User: An exposed phenylalanine on a helix of ribosome-recycling factor stands out among the polar and aliphatic residues of my target site.

The target is: MLKEIKTKTKERMLKTIQSFYNDIKGIRTGRASASLLDGIVVNIYGGHQKLNQVAGVSVTDNKTLLIKVWDIGVIGEVKNAILNANLNLNPVVEGNTIRIVLPDLTQETRERLVKLLHQFAENARVAIRNIRRDIMEEIERMQENKKISEDDFHNAKKEIQNITDDNIKKIDGELSIKEKDILNY

The starting minibinder is: SEEEEVEEAKEELEELKTRIRNLYRNLVGLIANEGAPPDNEEKAKATEAQIKAAQAELRKKIDELKAEFPSVSFAELDAIAAGKLTPFQ

Co-folded model of the target and the binder:
């Protein structure tokens, strides 16, 4: 019973953490990275292929991504997959290569991105706290209905708070890393 | 029960919350890549306007729920409609 509550808490908070990571991974720094394209799937050969399975991605001069497509016959599909990824990039086809030039980040743009980053982090922290509140109410009802002892209730509250604090630390840690990356690179 | 009716009403707002979240994700990409494509700055302004419109729509629906359920708190939804939180997915 209490072991199931712990597992439920960890699973719900993990989903929140993963959603937060997904929200902020689209916020790029001032340097080009092949990882910007990691999530792109190309619909070719009657199936779904990851971009890195059908092309080589490399970085030149800090702000240019080059995508060398192994099979030139599918270069249009690769370009379309990049456009459909909603990264708001401008891919240009040059033979069997797609070139993406990333704009420089101004200080004004960096500050706007940091503001959004902090907003996403606060949303994630609020979601974590809401999960804690829901679980605390659940174990309180179990104790009131005498399904768990007072000692078990006390221990469960402490453990739920520890899980909560750990997840808040993960959010705050990732926020700090990402903010430094946005501002410095 | 009133609790069940309130929860059903909050669930009806999930599509609007999802739209707001998706608009914020798109806005991030437009801001990060202003100037390439060249119309990203104009698109960012349009996306911000769409967020404000969706927040106003959410505000209107919250006000209707407050009238129906005057003893119930809608603080999280109020914060989303005011732009103080983005919707969590």
């Amino acid at each position: 019973m209490l072991k199931e509550i712990k597992t439920k808490t960890k699973e719900r908070m993990l989903k929140t953490i993963q959603s937060f990571y997904n929200d902020i991974k689209g916020i790029r720094t001032g340097r080009a990275s092949a990882s910007l394209l990691d999530g792109i799937v190309v619909n070719i050969y009657g199936g779904h292929q990851k971009l890195n399975q059908v092309a080589g991605v490399s970085v030149t001069d800090n702000k240019t991504l080059l995508i060398k497509v192994w099979d030139i016959g599918v270069i249009g599909e690769v370009k379309n997959a990049i456009l459909n990824a909603n990264l708001n990039l401008n891919p240009v086809v040059e033979g069997n290569t797609i070139r993406i030039v990333l704009p420089d980040l101004t200080q004004e743009t960096r500050e706007r991105l940091v503001k959004l980053l902090h907003q996403f982090a606060e949303n994630a922290r609020v979601a974590i706290r809401n999960i804690r509140r829901d679980i605390m109410e659940e174990i309180e009802r179990m104790q009131e209905n005498k399904k768990i002892s007072e000692d078990d209730f006390h221990n469960a509250k402490k453990e739920i708070q520890n899980i909560t604090d750990d997840n808040i630390k993960k959010i705050d840690g990732e926020l700090s890393i990402k903010e430094k990356d946005i501002l410095n690179y | 029960s009133e609790e069940e009716e309130v929860e059903e009403a909050k669930e009806e707002l999930e599509e609007l919350k999802t739209r707001i979240r998706n608009l914020y994700r798109n806005l991030v990409g437009l801001i990060a890549n202003e100037g390439a494509p060249p119309d990203n700055e104009e698109k960012a302004k349009a996306t911000e306007a769409q967020i404000k419109a969706a927040q106003a729509e959410l505000r209107k629906k919250i006000d209707e729920l407050k009238a129906e359920f005057p003893s119930v708190s809608f603080a999280e939804l109020d914060a989303i409609a005011a732009g103080k939180l983005t919707p969590f997915q």

Binder T86 lies against that phenylalanine, F120, and target Q119, and hydrogen-bonds to target N123. What does T86N do?

Reply: All structures and outcomes here are computed predictions, untested by experiment. This mutant is predicted to bind more weakly than the start and has no reliable pose. Asparagine can hydrogen-bond too, but probably lacks the branched shape that suits this spot.

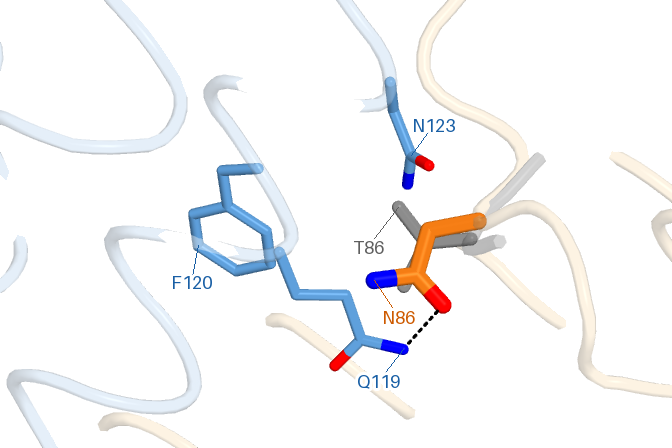
T86N near target Q119, F120 and N123, with the old side chain gray, the new orange and target residues blue. Dashes in these pictures mark polar contacts in a single prediction; the discussion ignores those that don't recur across predictions.

User: What about E2D+L85V? Binder E2 has no lasting contact, while L85 rests on target N123.

Reply: Predicted binding is about the same. V85 only grazes target N123 and V126, suggesting that leucine's extra reach adds little.

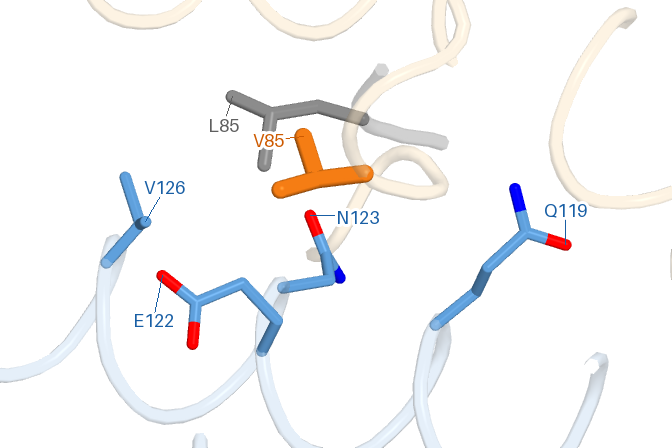
L85V near target Q119, E122, N123 and V126.

User: And P37N+L85S, which also replaces a loop proline touching target L89 and N90?

Reply: Expected binding holds steady. N37 loses those contacts, while S85 meets target N123 and hydrogen-bonds to it through its backbone, possibly compensating.

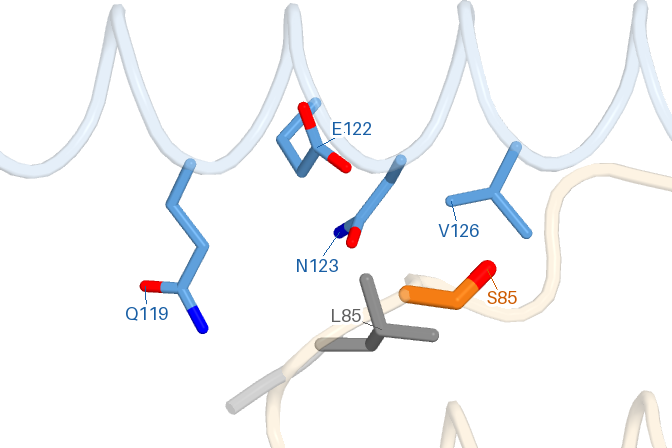
L85S near target Q119, E122, N123 and V126.

User: In the binder's first helix, I31 sits against target R112 and L113. How does I31D fare?

Reply: It is predicted to bind far more weakly, with no dependable placement. Despite the nearby arginine, burying a carboxylate against leucine is probably costly.

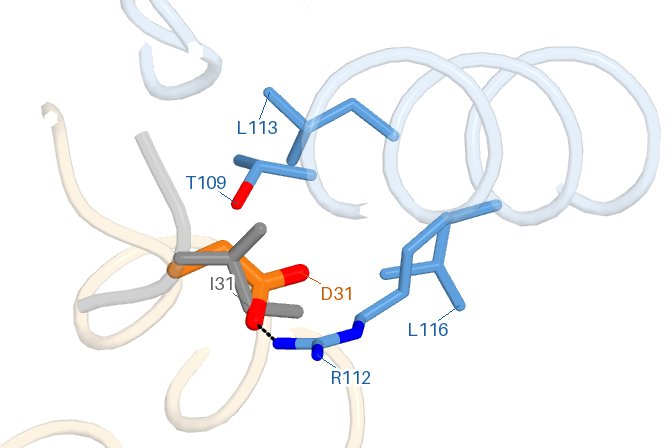
I31D near target T109, R112, L113 and L116.

User: Does E76I matter? That third-helix glutamate hydrogen-bonds to target N130.

Reply: Modelled affinity hardly moves. I76 leans on N130 instead, so the hydrogen bond seems replaceable.

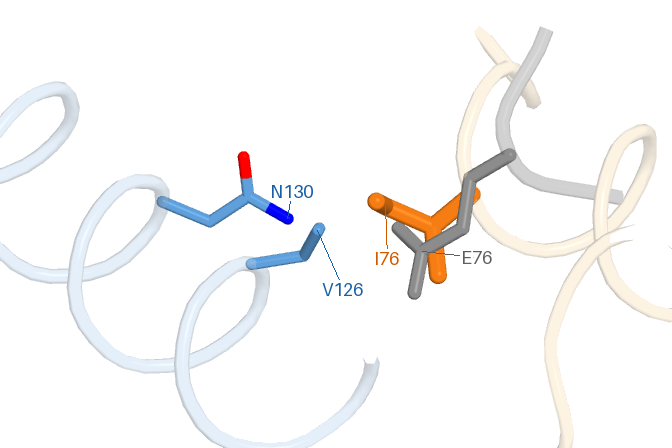
E76I near target V126 and N130.

User: Binder N33 hydrogen-bonds to target R28 and the L87 backbone, and touches P103. What happens with N33W?

Reply: Much weaker binding is predicted, and the pose is uncertain. Tryptophan is probably too large for this polar niche between the target's loops.

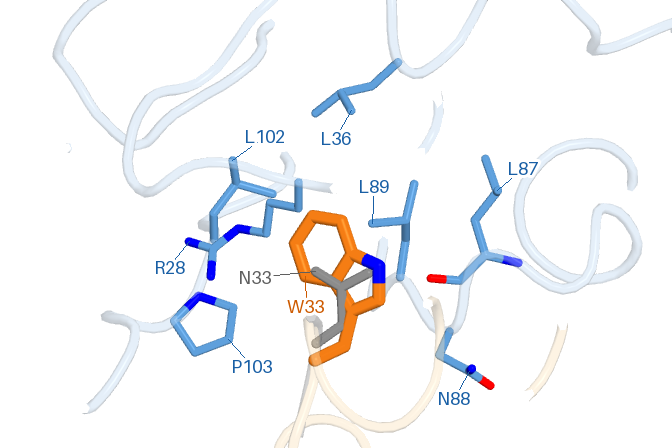
N33W among target R28, L87, N88, L89 and P103.

User: What of R21L+I31Y+G83L? Besides I31, this replaces R21, which bonds to target S19 and D23, and G83, whose backbone bonds to target Q119.

Reply: The mutant is expected to bind far more weakly and finds no convincing pose. A lost salt bridge, a crowding ring or a strained loop could each be responsible.

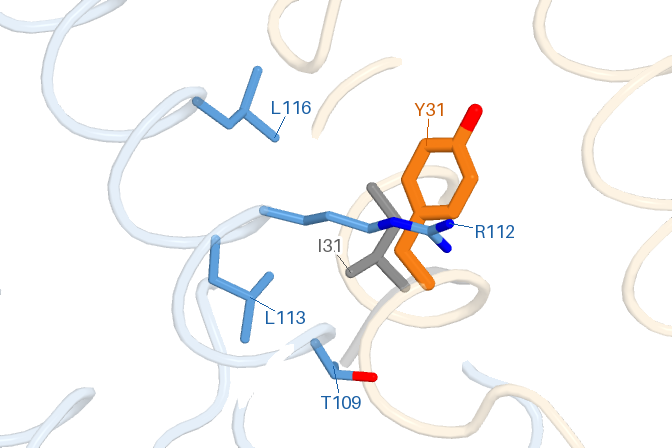
I31Y near target T109, R112, L113 and L116.

User: And R25K+P37G+F88L? Binder R25 brushes target D23, P37 meets target L89 and N90, and F88 covers target T16, S19 and A127.

Reply: Predicted affinity stays level. K25 forms a salt bridge with target D23, G37 loses contact, and L88 moves to target N123. Gains and losses may cancel.

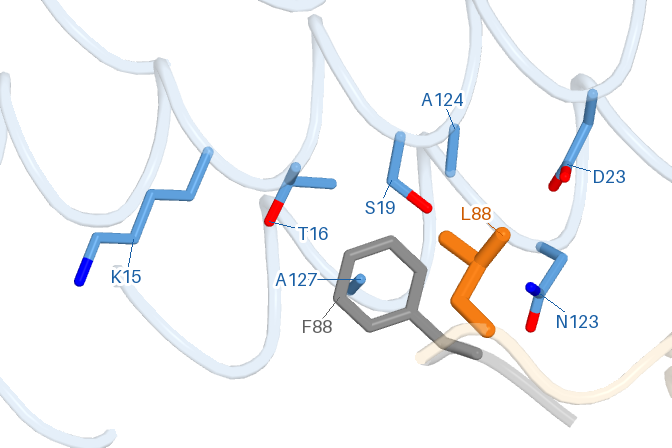
F88L near target T16, S19, N123 and A127.

User: How about A9L+E34I? Binder A9 makes no regular contact, and E34 forms a salt bridge with target R112.

Reply: This pair is predicted to bind much more weakly, leaving its placement unresolved. Losing the charge pair is a plausible cause, though A9L could also disturb the binder's fold.

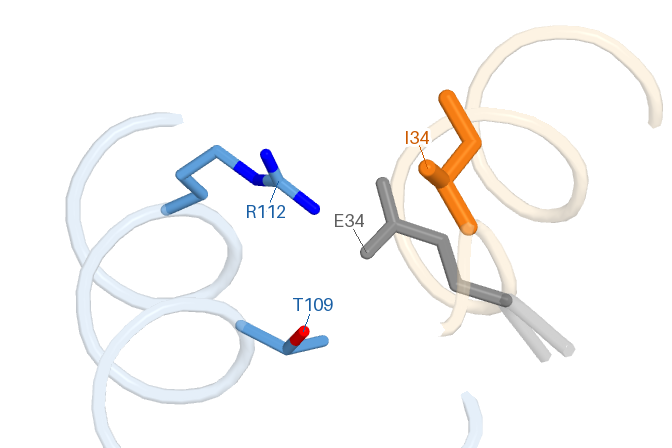
E34I near target T109 and R112.

User: L30N+T86Q+F88T replaces a leucine lying on target N88, plus the binder's T86 and F88 with their contacts on the target helices. What follows?

Reply: Computed binding is far weaker, with no trustworthy pose. Lost nonpolar packing may explain it, but the edits cannot be separated. The start remains the running best.

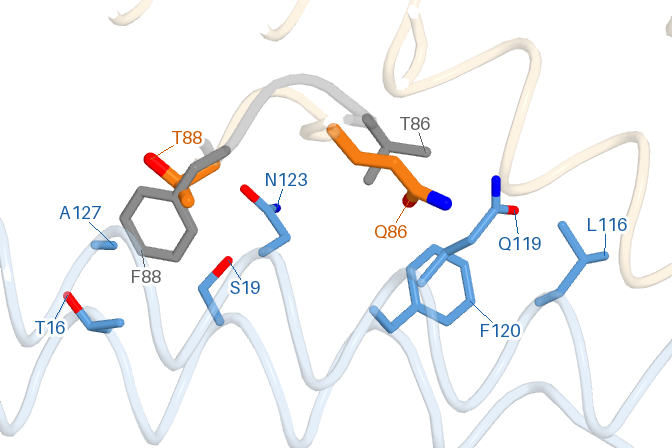
F88T and T86Q near target T16, S19, Q119, F120 and N123.

User: What does P37L do at the proline beside target L89 and N90?

Reply: It is predicted to bind more tightly and becomes the running best. L37 spans target N88, L89 and N90, and binder N33 and A36 gain contacts on that loop, although binder N26 loses its bond to N88. Leucine seems to supply nonpolar reach that asparagine and glycine lack.

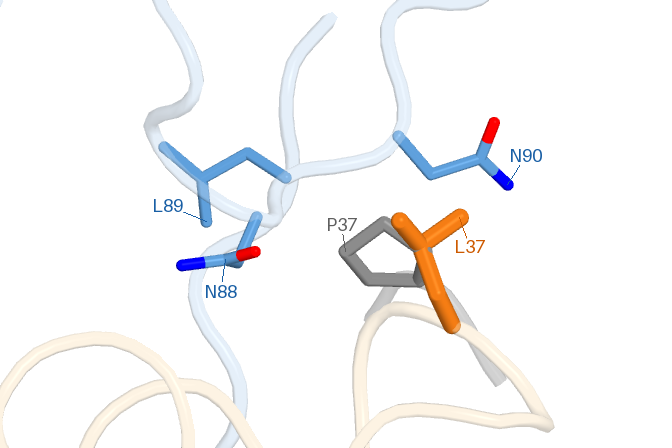
P37L near target N88, L89 and N90.

User: With P37L kept, what about L27Q, at a first-helix position without persistent target contact?

Reply: The prediction is weaker binding. Q27 skims target L116, while binder E48 loses its salt bridge to target R112 and binder T86 its backbone bond to target N123. Leucine may help position the binder's helices.

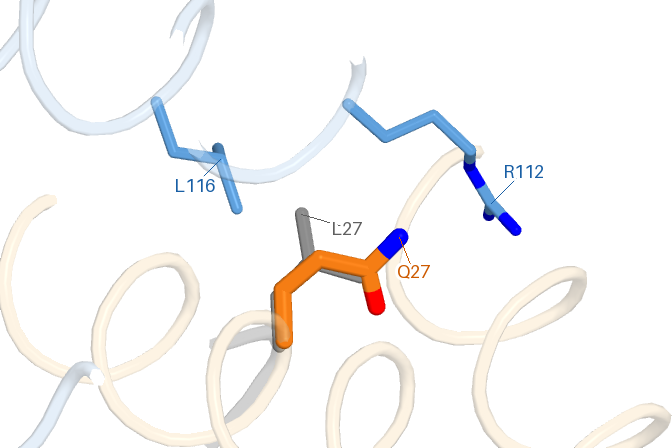
L27Q near target R112 and L116.

User: And R21K+F88Y? Binder R21 now only grazes target S19 and D23, and F88 lies on target F120 and N123.

Reply: Expected affinity matches the running best. K21 hydrogen-bonds to target S19, and Y88 to target T16 and D23 amid broader packing. The added contacts don't explain the flat result.

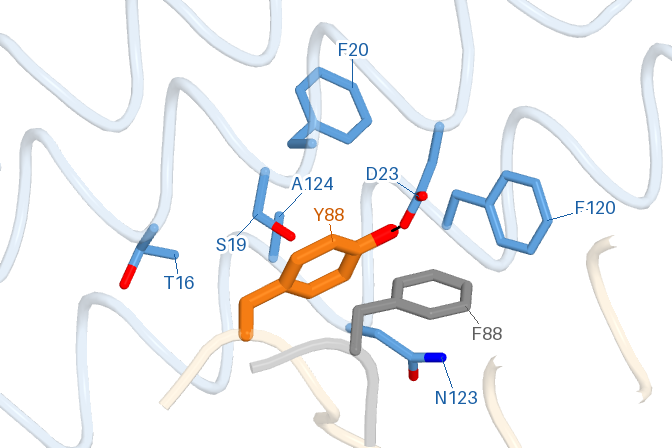
F88Y near target T16, S19, D23 and N123, with the old binder laid onto the new pose.

User: Binder G29 lightly touches target N88. Does G29N change anything?

Reply: Predicted binding is essentially unchanged, so the edit is not kept. N29 hydrogen-bonds to the target's N86 backbone and rests on L87, perhaps only repaying the cost of shedding water.

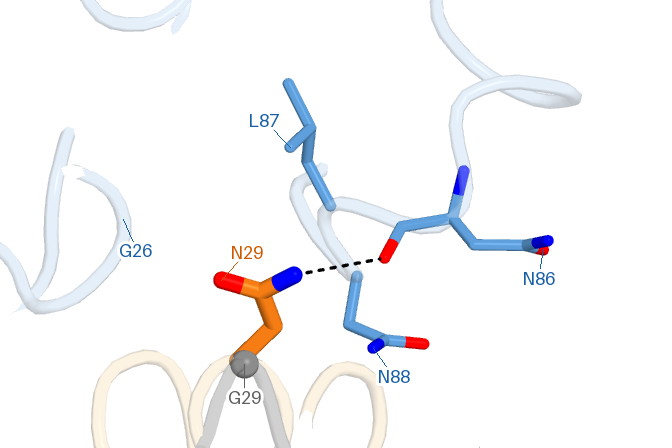
G29N near target G26, N86, L87 and N88.

User: What about G29N+S71E+F88L? Binder G29 and F88 sit as just described, and S71, in a loop, has no stable contact.

Reply: Together they are predicted to bind more tightly, and all three enter the running best. N29 again engages target N86 and L87, E71 stays free, and L88 brushes target L116 and Q119. Binder Y24 gains a hydrogen bond to Q119. Since G29N alone is neutral, the gain presumably involves the other edits, perhaps through a shift of the binder's tail.

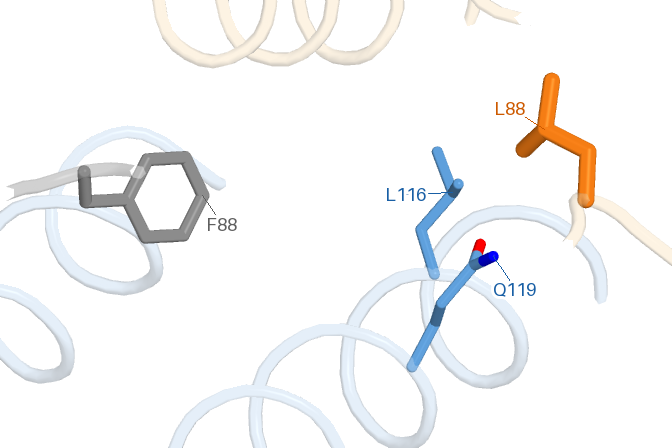
F88L near target L116 and Q119, with the old binder laid onto the new pose.

User: How does N33R+L37V+E76Q compare? Binder N33 still bonds to target R28 and L87, L37 covers target N88 to N90, and E76 just reaches target R12 and D134.

Reply: It is modelled to bind far more weakly, without a settled pose, and is dropped. Like tryptophan, arginine may overfill position 33, and it could repel target R28. The shorter V37 or uncharged Q76 may also contribute.

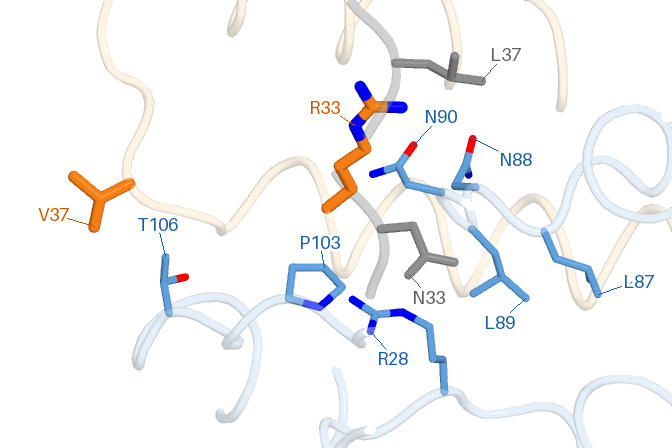
N33R and L37V near target R28, L87, N88, L89 and N90.

User: And Y24Q+A82G? Binder Y24 contacts target L116, Q119 and F120, while A82, in the third helix, skims target V126.

Reply: This mutant is predicted to bind far more tightly and becomes the running best. Q24 scarcely reaches target F120, and G82 has no lasting contact. Binder R21 and N33 gain hydrogen bonds to target S19 and N88 respectively, while other bonds to N88 disappear. Less bulk and more flexibility may let the tail settle onto the target, but neither edit can be credited alone.

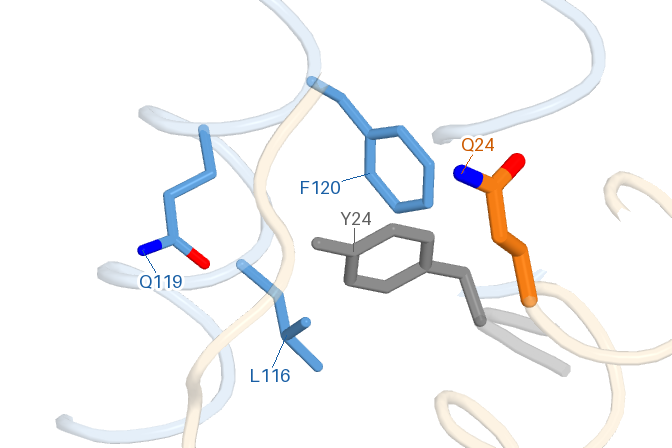
Y24Q near target L116, Q119 and F120.

User: Which design is best overall, and what does this target want?

Reply: The best carries Y24Q+G29N+P37L+S71E+A82G+F88L. It is predicted to bind far more tightly than the start, with a confidently modelled interface.

Its sequence is: SEEEEVEEAKEELEELKTRIRNLQRNLVNLIANEGALPDNEEKAKATEAQIKAAQAELRKKIDELKAEFPEVSFAELDAIAGGKLTPLQ

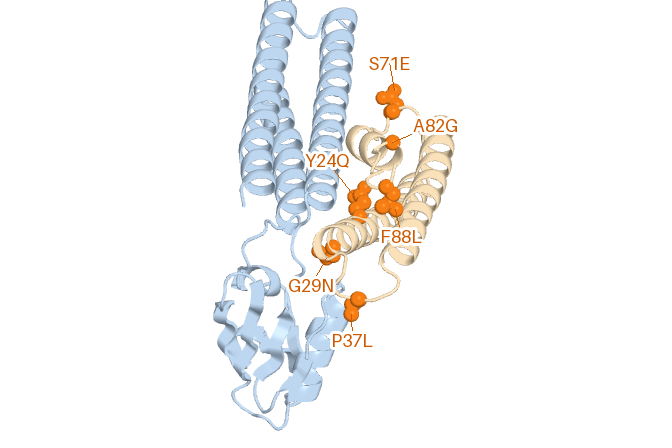
The final complex, with the target pale blue, the binder pale orange and changed side chains as orange spheres.

The predictions favor nonpolar side chains on the target's hydrophobic patch: binder I31 against target L113 and L116, and binder V28 and L85 against target F120. Along the target's loops, they favor a compact hydrogen-bonding asparagine at binder position 33 and leucine at 37, the only improvement traced to a single edit. Around these, the best design pairs binder E34 with target R112 and binder R21 with target D23, and keeps threonine at 86 beside target Q119.

Binder positions 76, 85 and 88 appear tolerant. The predictions argue against aspartate at 31, bulk at 33, glutamine at 27 and asparagine at 86, and less certainly against removing the charge at 34. Extra contacts alone do not ensure that a mutant is predicted to bind more tightly.